The target was a DUF4254 domain-containing protein from Nocardia.

Target sequence: MVPLGRTRRKLHRPRHRTRPPLDLPPGPVTMTKHLPTAAQLLSACRGFPDTDGVLVDAAVDLGELHSDRLANPAEDERIDWRRAQLVLEIDRFVLLAVPVPFPNARIHTETVGRVIDRLAELTAQTYAALTAPSDTVYIEVCAQLDELASAYQDLIDDLVAGARRLPDHGL

Starting minibinder: RRRPYEIADLGDRELRRLIKTARTTRSEIVRALSSSSGGSSARRASLRAKIERIDKLLTKLERAM

Modelled complex:
């Protein structure tokens, strides 16, 4: 039957319905396209996010936590607890954002939240390595970061395609 | 797991990636220093020191190209 009130702005009513009453900015192409690229996460880990999003915001916070951890080892327990909470937030978002994997999808060894936490850690290590007198640590950590960033991108691409399964940790 | 090595040991692809990363990091630090959110005097001094270190590194990397 034709909806009353025209198709215009089916703007109503209770915000817990599928359609909020105010315009939300449209997400990028699809829900699965809300996952940031490796480049976007790296910028966020450095403290300079260039887009919005749950994972980007978490990456900013993880970057700060890892920098604080290197500067204040006595704070490790508190920082590690907060990192664990951010990892759970990331994994909860990813679970809702990606399609159900194919039955034969390959299992990945770490969750997306763990991968982003490692990206943030390596990012903080590159900044710390800039104070060293030799270039060798910086070069090595940058190579590790680049490899992990490529692995993140491959993981996200596979998750979006349904070709990869994340570890079953009952989150 | 790779052992540390000198710039002279890097292949062309590795050099290009390092230069890109160093330039991106430098640009972000410069932007942070230019904004009102650049932070305390101590933070700004630390960021300037990082820029100086990055510039020295970039000179070495660009010569190796």
């Amino acid at each position: 039957m034709v909806p009353l009130g025209r198709t215009r702005r089916k703007l109503h009513r209770p915000r817990h319905r599928t359609r909020p009453p105010l315009d939300l900015p449209p997400g990028p192409v699809t829900m699965t396209k809300h996952l940031p690229t490796a480049a976007q996460l790296l910028s966020a880990c450095r403290g300079f996010p260039d887009t919005d999003g749950v994972l980007v915001d978490a990456a900013v916070d993880l970057g700060e936590l890892h920098s604080d951890r290197l500067a204040n080892p006595a704070e490790d327990e508190r920082i590690d607890w907060r990192r664990a909470q951010l990892v759970l937030e990331i994994d909860r978002f990813v679970l809702l954002a990606v399609p159900v994997p194919f039955p034969n999808a390959r299992i990945h060894t770490e969750t997306v939240g763990r991968v982003i936490d490692r990206l943030a850690e390596l990012t903080a290590q590159t900044y710390a390595a800039l104070t060293a007198p030799s270039d060798t640590v910086y070069i090595e950590v940058c190579a590790q970061l680049d490899e992990l960033a490529s692995a993140y991108q491959d993981l996200i691409d596979d998750l979006v395609a349904g070709a990869r399964r994340l570890p079953d940790h009952g989150l | 797991r790779r052992r540390p090595y000198e710039i002279a040991d890097l292949g062309d692809r590795e050099l290009r990636r390092l230069i890109k990363t160093a330039r991106t990091t430098r640009s972000e630090i410069v932007r942070a220093l230019s904004s009102s959110s650049g932070g305390s005097s101590a933070r700004r001094a630390s960021l300037r020191a990082k820029i100086e270190r990055i510039d020295k590194l970039l000179t070495k990397l660009e010569r190796a190209m």

All structures and changes in binding described here were predicted computationally, and none was confirmed by measurement.

## Mutant 1: P4Y, E6H, R53I

In the binder's N-terminal loop, P4 rested against target T136, which E6 only grazed. Binder R53, on helix 2, lay against target L130, hydrogen-bonded to the backbone of A132 and S134, and formed a salt bridge with D135.

Predicted affinity was lower, and the starting design remained the current lead. I53 kept only the L130 contact, as isoleucine has no polar side-chain groups. Y4 hardly reached T136, H6 had no steady partner, and binder Y5 lost target I139. Either region could have caused the decline.

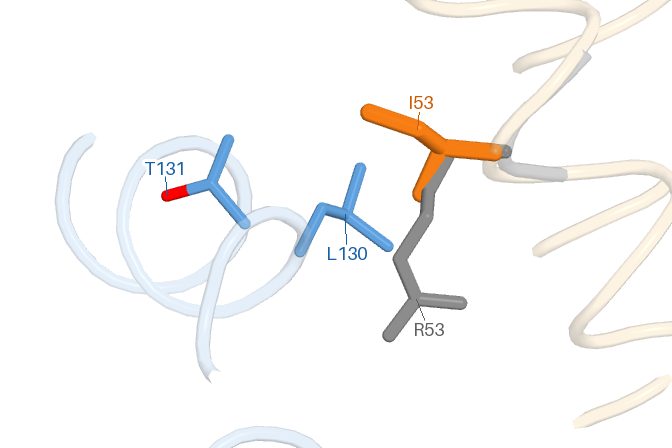
R53I near target L130 and T131, with the old binder laid onto the new pose, the old side chain gray, the new one orange and target residues blue. Only one of the repeated predictions is pictured each time, with dashes for its possible hydrogen bonds; the text counts only contacts that most of the models share.

## Mutant 2: E28M, R53M

Binder E28, on helix 1, touched target F48 and formed a salt bridge with R46, while binder R53 paired with target D135.

The modelled interaction became much weaker, with no reliable placement of the binder. Methionine could replace neither charge, a plausible cause, although the two losses were not separated.

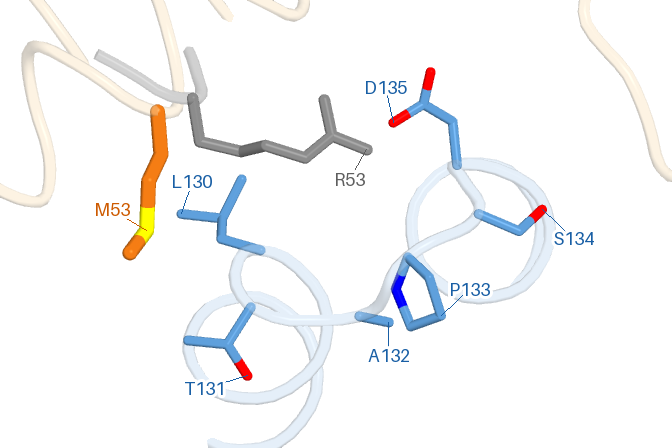
R53M beside target residues L130 through D135.

## Mutant 3: Y5E, I29T, L57N

Binder Y5, in the loop, contacted target I139. I29 on helix 1 met target Y127, and L57 on helix 2 lay against target D135 and Y138.

Predicted affinity fell sharply, and the binding position was uncertain. Each substitution made a largely hydrophobic contact residue more polar, which probably eroded the packing.

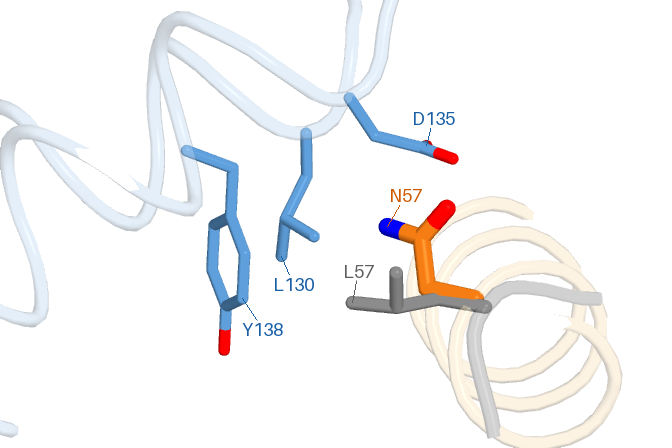
L57N near target L130, D135 and Y138, with the mutant laid onto the earlier design's pose.

## Mutant 4: E28K

This substitution reversed the charge of the binder residue that paired with target R46 and touched F48.

On its own it made the modelled interaction far weaker and left no dependable pose. Lysine presumably turned an attraction to R46 into a repulsion.

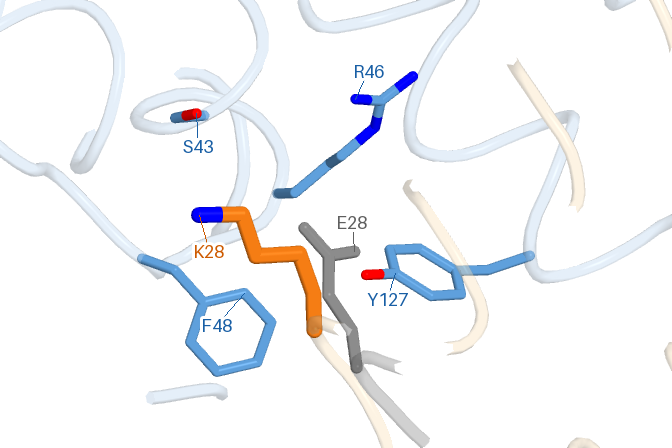
E28K with target S43, R46, F48 and Y127.

## Mutant 5: K50Q

Binder K50, on helix 2, lay against target L130.

Predicted affinity was higher, and this mutant became the current lead. Q50 kept the same contact, so the contacts did not explain the gain. A neutral amide may be easier to accommodate beside leucine than a charged amine.

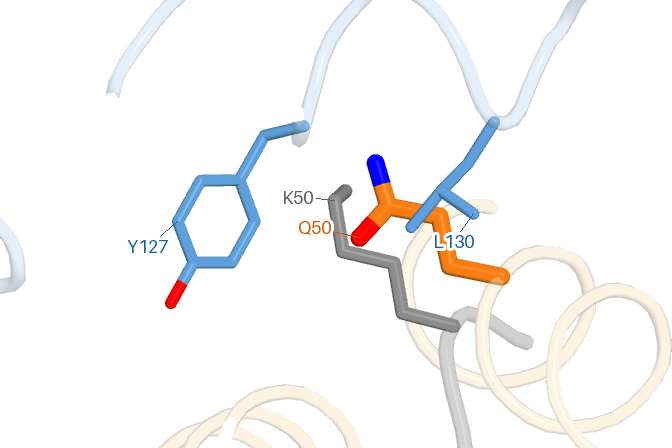
K50Q beside target Y127 and L130.

## Mutant 6: R3S, E28D

Binder R3, in the loop, only brushed target E140. Binder E28 still met target R46 and F48.

The modelled interaction grew stronger, and both substitutions joined K50Q in the current lead. D28 preserved the salt bridge and the F48 contact with a shorter side chain. S3 had no steady partner, but binder Y5 and E6 settled against target T136. The gain could have come from that loop adjustment, a better-placed carboxylate, or both.

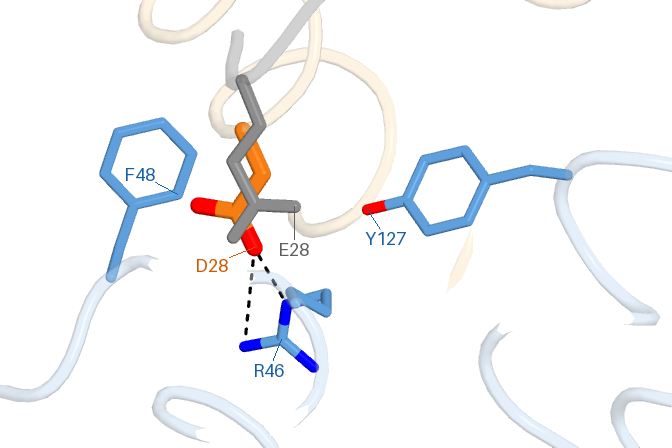
E28D with target R46, F48 and Y127.

## Mutant 7: R53Q, I54E, L57R

All three sites lay on binder helix 2. R53 bonded to the target backbone at L130, A132 and S134 and paired with D135. I54 touched target L130, and L57 touched D135 and Y138.

Predicted affinity was much lower than for the current lead, and no convincing complex emerged. Removing the arginine at 53 while charging two hydrophobic positions probably disrupted this whole face.

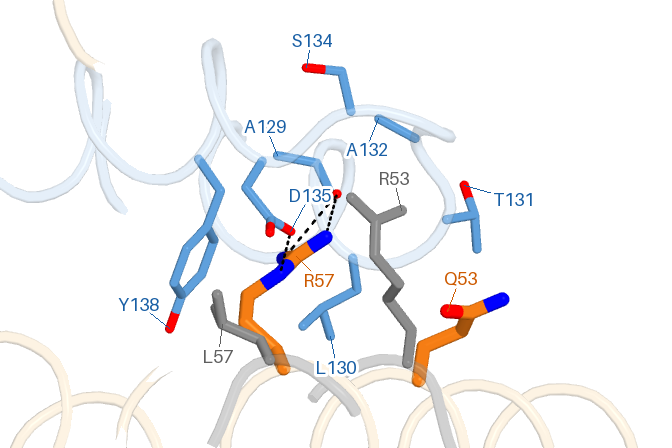
R53Q and L57R among target A129, L130, T131, A132, S134, D135 and Y138.

## Mutant 8: E6P, L10E, Q50H

In the binder loop, E6 contacted target T136 and L10 contacted I139. Binder Q50 rested on target L130.

A large drop in predicted affinity followed, with the pose unresolved. Glutamate would be a poor partner for I139, proline could constrain the loop, and histidine might fit differently against L130. Their individual effects remained unknown.

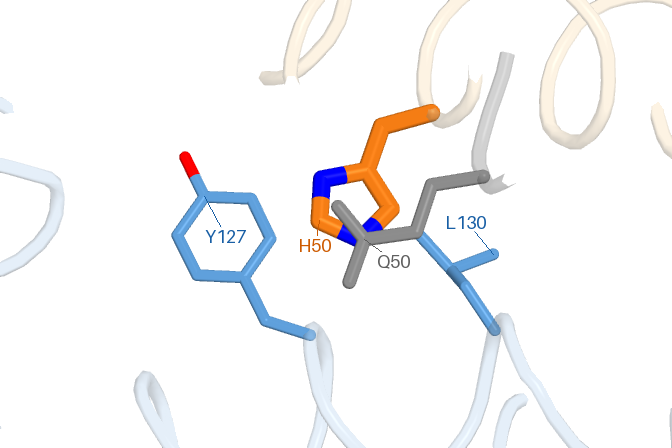
Q50H beside target Y127 and L130.

## Mutant 9: L18W, D28E

On binder helix 1, L18 sat against target I139 and C142, and D28 paired with target R46 beside F48.

The modelled interaction weakened greatly, and the binder could not be placed with confidence. Glutamate at 28 had supported a pose in earlier designs, so the bulky tryptophan was the likelier cause, though it was not tested alone.

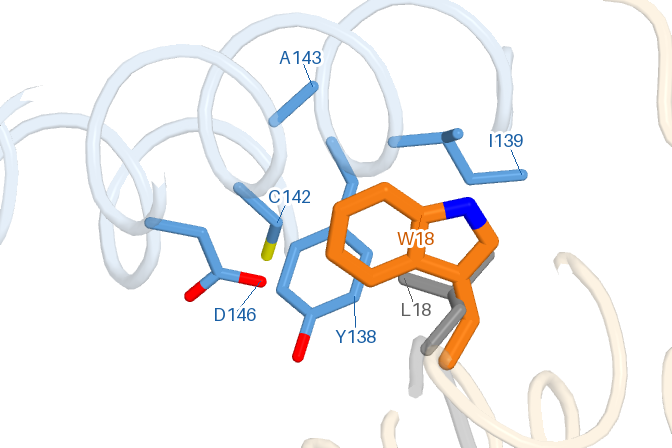
L18W with target Y138, I139, C142, A143 and D146.

## Mutant 10: T24N, Q50S

Binder T24, on helix 1, grazed target R46, and binder Q50 contacted target L130.

This mutant had lower predicted affinity than the current lead. N24 remained marginal, while S50 scarcely reached L130, suggesting that serine was too short. Binder Y5 and E6 also stopped packing against target T136, although E6 gained a hydrogen bond to it.

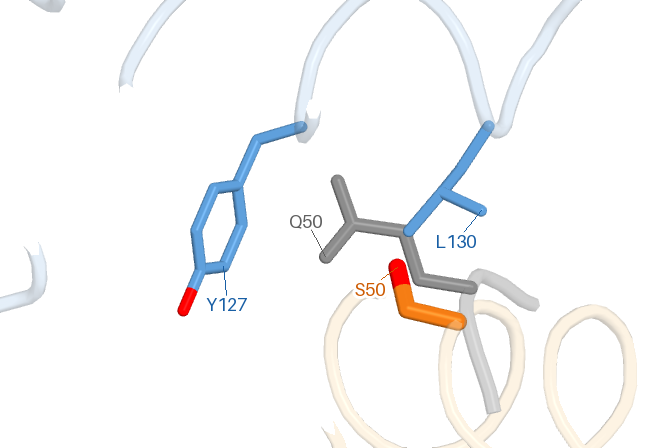
Q50S near target Y127 and L130.

## Mutant 11: R1Y, D28Q

The binder's terminal R1 made glancing contact with target E140 and Q144. Binder D28 held the salt bridge to target R46.

Predicted affinity dropped steeply. Q28 touched R46 and F48 but could not form the salt bridge, Y1 found no steady partner, and binder Y5 and E6 left target T136. The missing negative charge was the likeliest explanation.

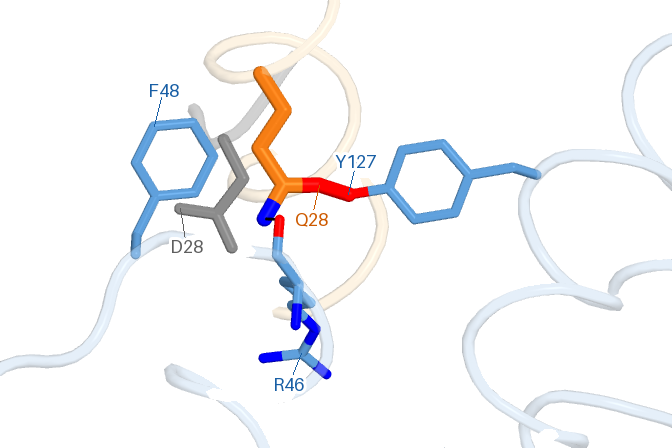
D28Q with target R46, F48 and Y127.

## Mutant 12: A22V, D28N

Binder A22, on helix 1, only just reached target Y138, while D28 engaged target R46 and F48.

The result was a much weaker modelled interaction. V22 made fuller contact with Y138, and N28 stayed against R46 and F48 without a salt bridge. Asparagine is close to aspartate in size, which again pointed to charge, although a cost from valine could not be excluded.

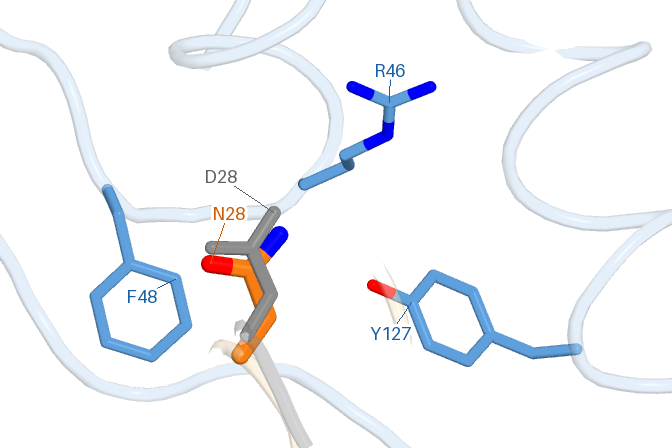
D28N with target R46, F48 and Y127.

## Mutant 13: L18F, A32V

Binder L18 contacted target I139 and C142, and A32, farther along helix 1, contacted target F48.

Predicted affinity was far lower. F18 kept both partners and added target A143, whereas V32 nearly lost F48. Binder Y5 gained A143, but both it and E6 lost target T136. The aromatic ring may have displaced the loop, or the branched valine may have suited the helix poorly.

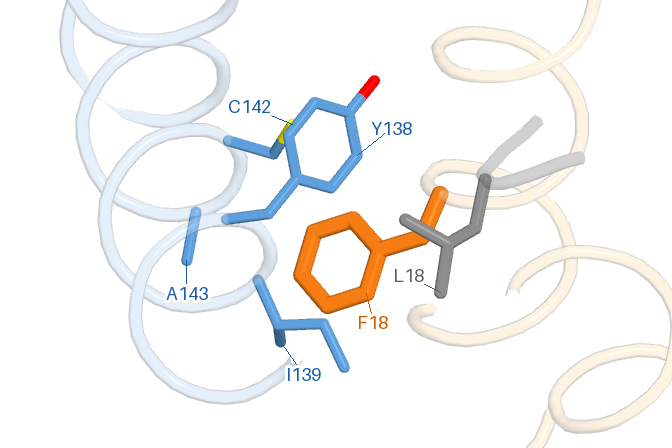
L18F with target Y138, I139, C142 and A143.

## Mutant 14: L57Y

Binder L57 lay against target D135 and Y138.

This single substitution greatly weakened the modelled interaction. Y57 retained those contacts, reached target L130 and hydrogen-bonded to the backbone of S134 and D135. However, the binder shifted: Y5 and E6 lost target T136, and L10 lost target I139. Tyrosine seemed too large for the original arrangement, gaining local contacts at the expense of the loop's.

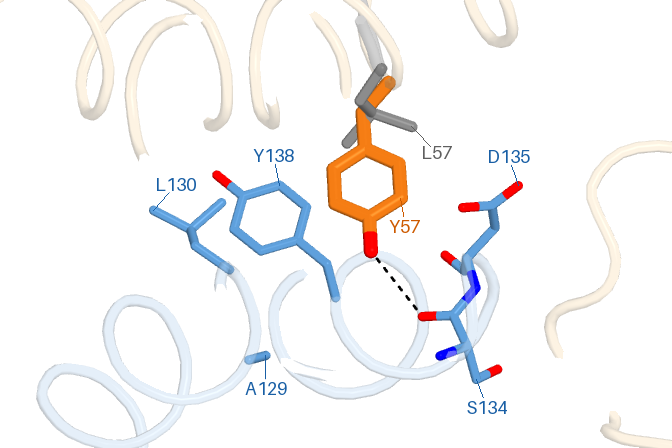
L57Y among target A129, L130, S134, D135 and Y138.

## Mutant 15: A22L, A32M, I51R

On binder helix 1, A22 grazed target Y138 and A32 touched target F48. I51, on helix 2, had no steady target contact.

Predicted affinity rose, and the current lead took on all three substitutions. L22 rested against Y138, M32 contacted F48, and R51 remained unengaged. Binder Q50 also gained a hydrogen bond to the backbone of target Y127. Longer hydrophobic side chains plausibly covered the two aromatic rings better, but no substitution was isolated.

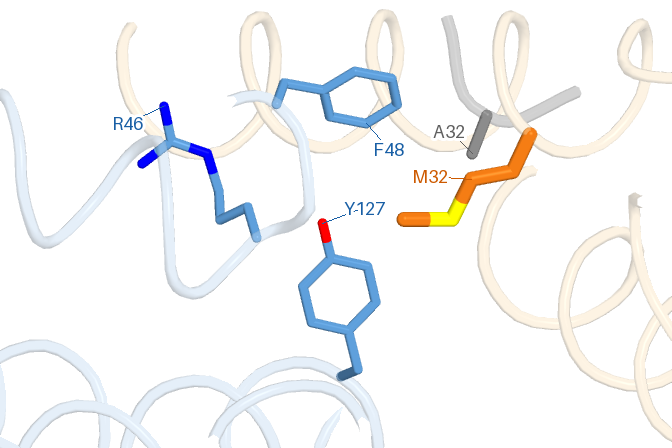
A32M with target R46, F48 and Y127.

## Mutant 16: S3Y, I7W

In the current lead's loop, S3 contacted target T136, and I7 lightly touched target D135 and I139.

The modelled interaction was weaker. Y3 reached target E140 and A143, W7 met I139, and the backbone of binder Y5 hydrogen-bonded to T136. Meanwhile, binder E6 lost T136, L18 exchanged target I139 for Y138, and L57 lost Y138. The added rings appeared to disturb the existing packing more than they improved it.

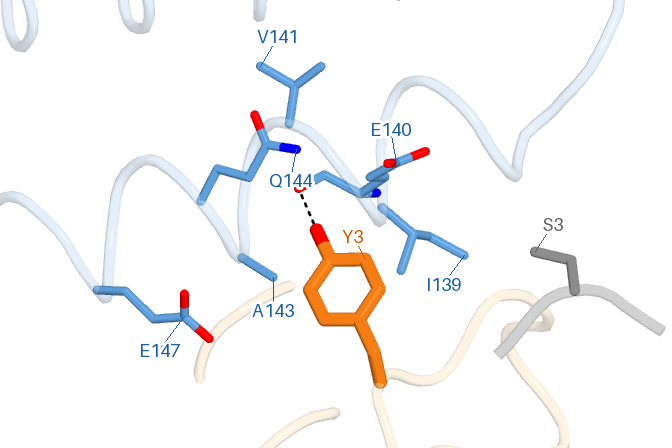
S3Y near target I139, E140, V141, A143, Q144 and E147, with the old binder laid onto the new pose.

## Mutant 17: R1D

Binder R1 had no steady target contact in the current lead.

Predicted affinity was essentially unchanged, and the substitution was not kept. D1 was equally unengaged, which probably explained why reversing this charge mattered so little.

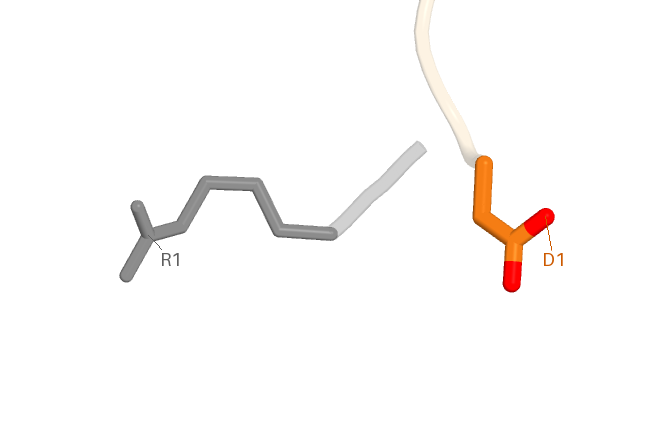
R1D, with the old binder laid onto the new pose and no target residue close enough to draw.

## Mutant 18: D12N, L15K, R43Y

Binder D12 and L15 on helix 1, and R43 on helix 2, all lacked steady contact with the target.

The modelled interaction stayed about as strong, and the current lead was retained. None of the replacements gained a lasting contact, consistent with positions outside the interface.

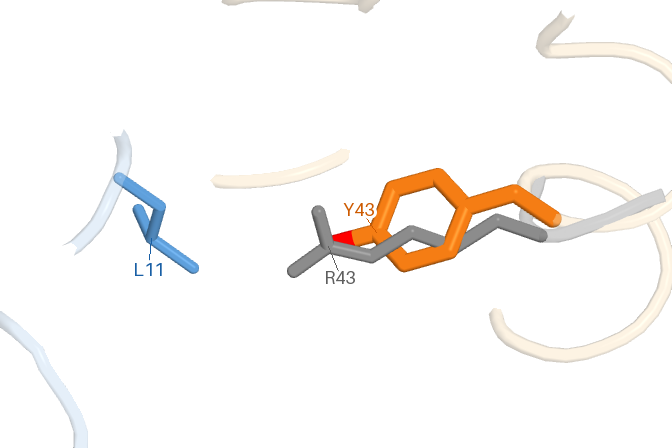
R43Y and target L11, with the old binder laid onto the new pose.

## Final design

The best design was mutant 15, carrying R3S, A22L, E28D, A32M, K50Q and I51R. Its predicted affinity was much higher than that of the starting design, and its interface was modelled with confidence.

Final sequence: RRSPYEIADLGDRELRRLIKTLRTTRSDIVRMLSSSSGGSSARRASLRAQRERIDKLLTKLERAM

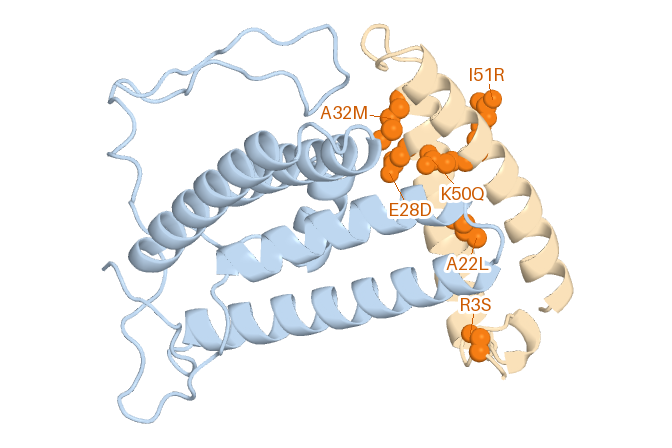
The final complex, with the target pale blue, the binder pale orange and side chains that differ from the start shown as orange spheres.

## What the predictions favored

The predictions favored an acidic side chain at binder position 28, opposite target R46. Aspartate and glutamate both formed the salt bridge, and every mutant with a neutral or positive residue there fared much worse. They also favored keeping binder R53, which bonded to the target backbone and, like K60, paired with target D135. Binder R17 formed another salt bridge with target D146 in the final model, but was never varied.

Around these charges, the preferred packing came largely from aliphatic side chains: binder L10 and L18 at target I139, L22 and L57 at Y138, I29 at Y127, M32 at F48, and I54 at L130. Glutamine was the best residue tried at binder position 50, touching target L130 and bonding to the Y127 backbone. Binder Y5 met target T136, I139 and E140, and several mutants with lower predicted affinity lost its contacts with T136 or I139.

The predictions argued against making the hydrophobic contact positions polar and against tyrosine at binder position 57. Large rings at 3, 7 and 18 also appeared unfavorable, though these were tried only in combinations. Extra contacts did not help when established ones were lost, and changes to unengaged binder positions 1, 12, 15 and 43 made little difference.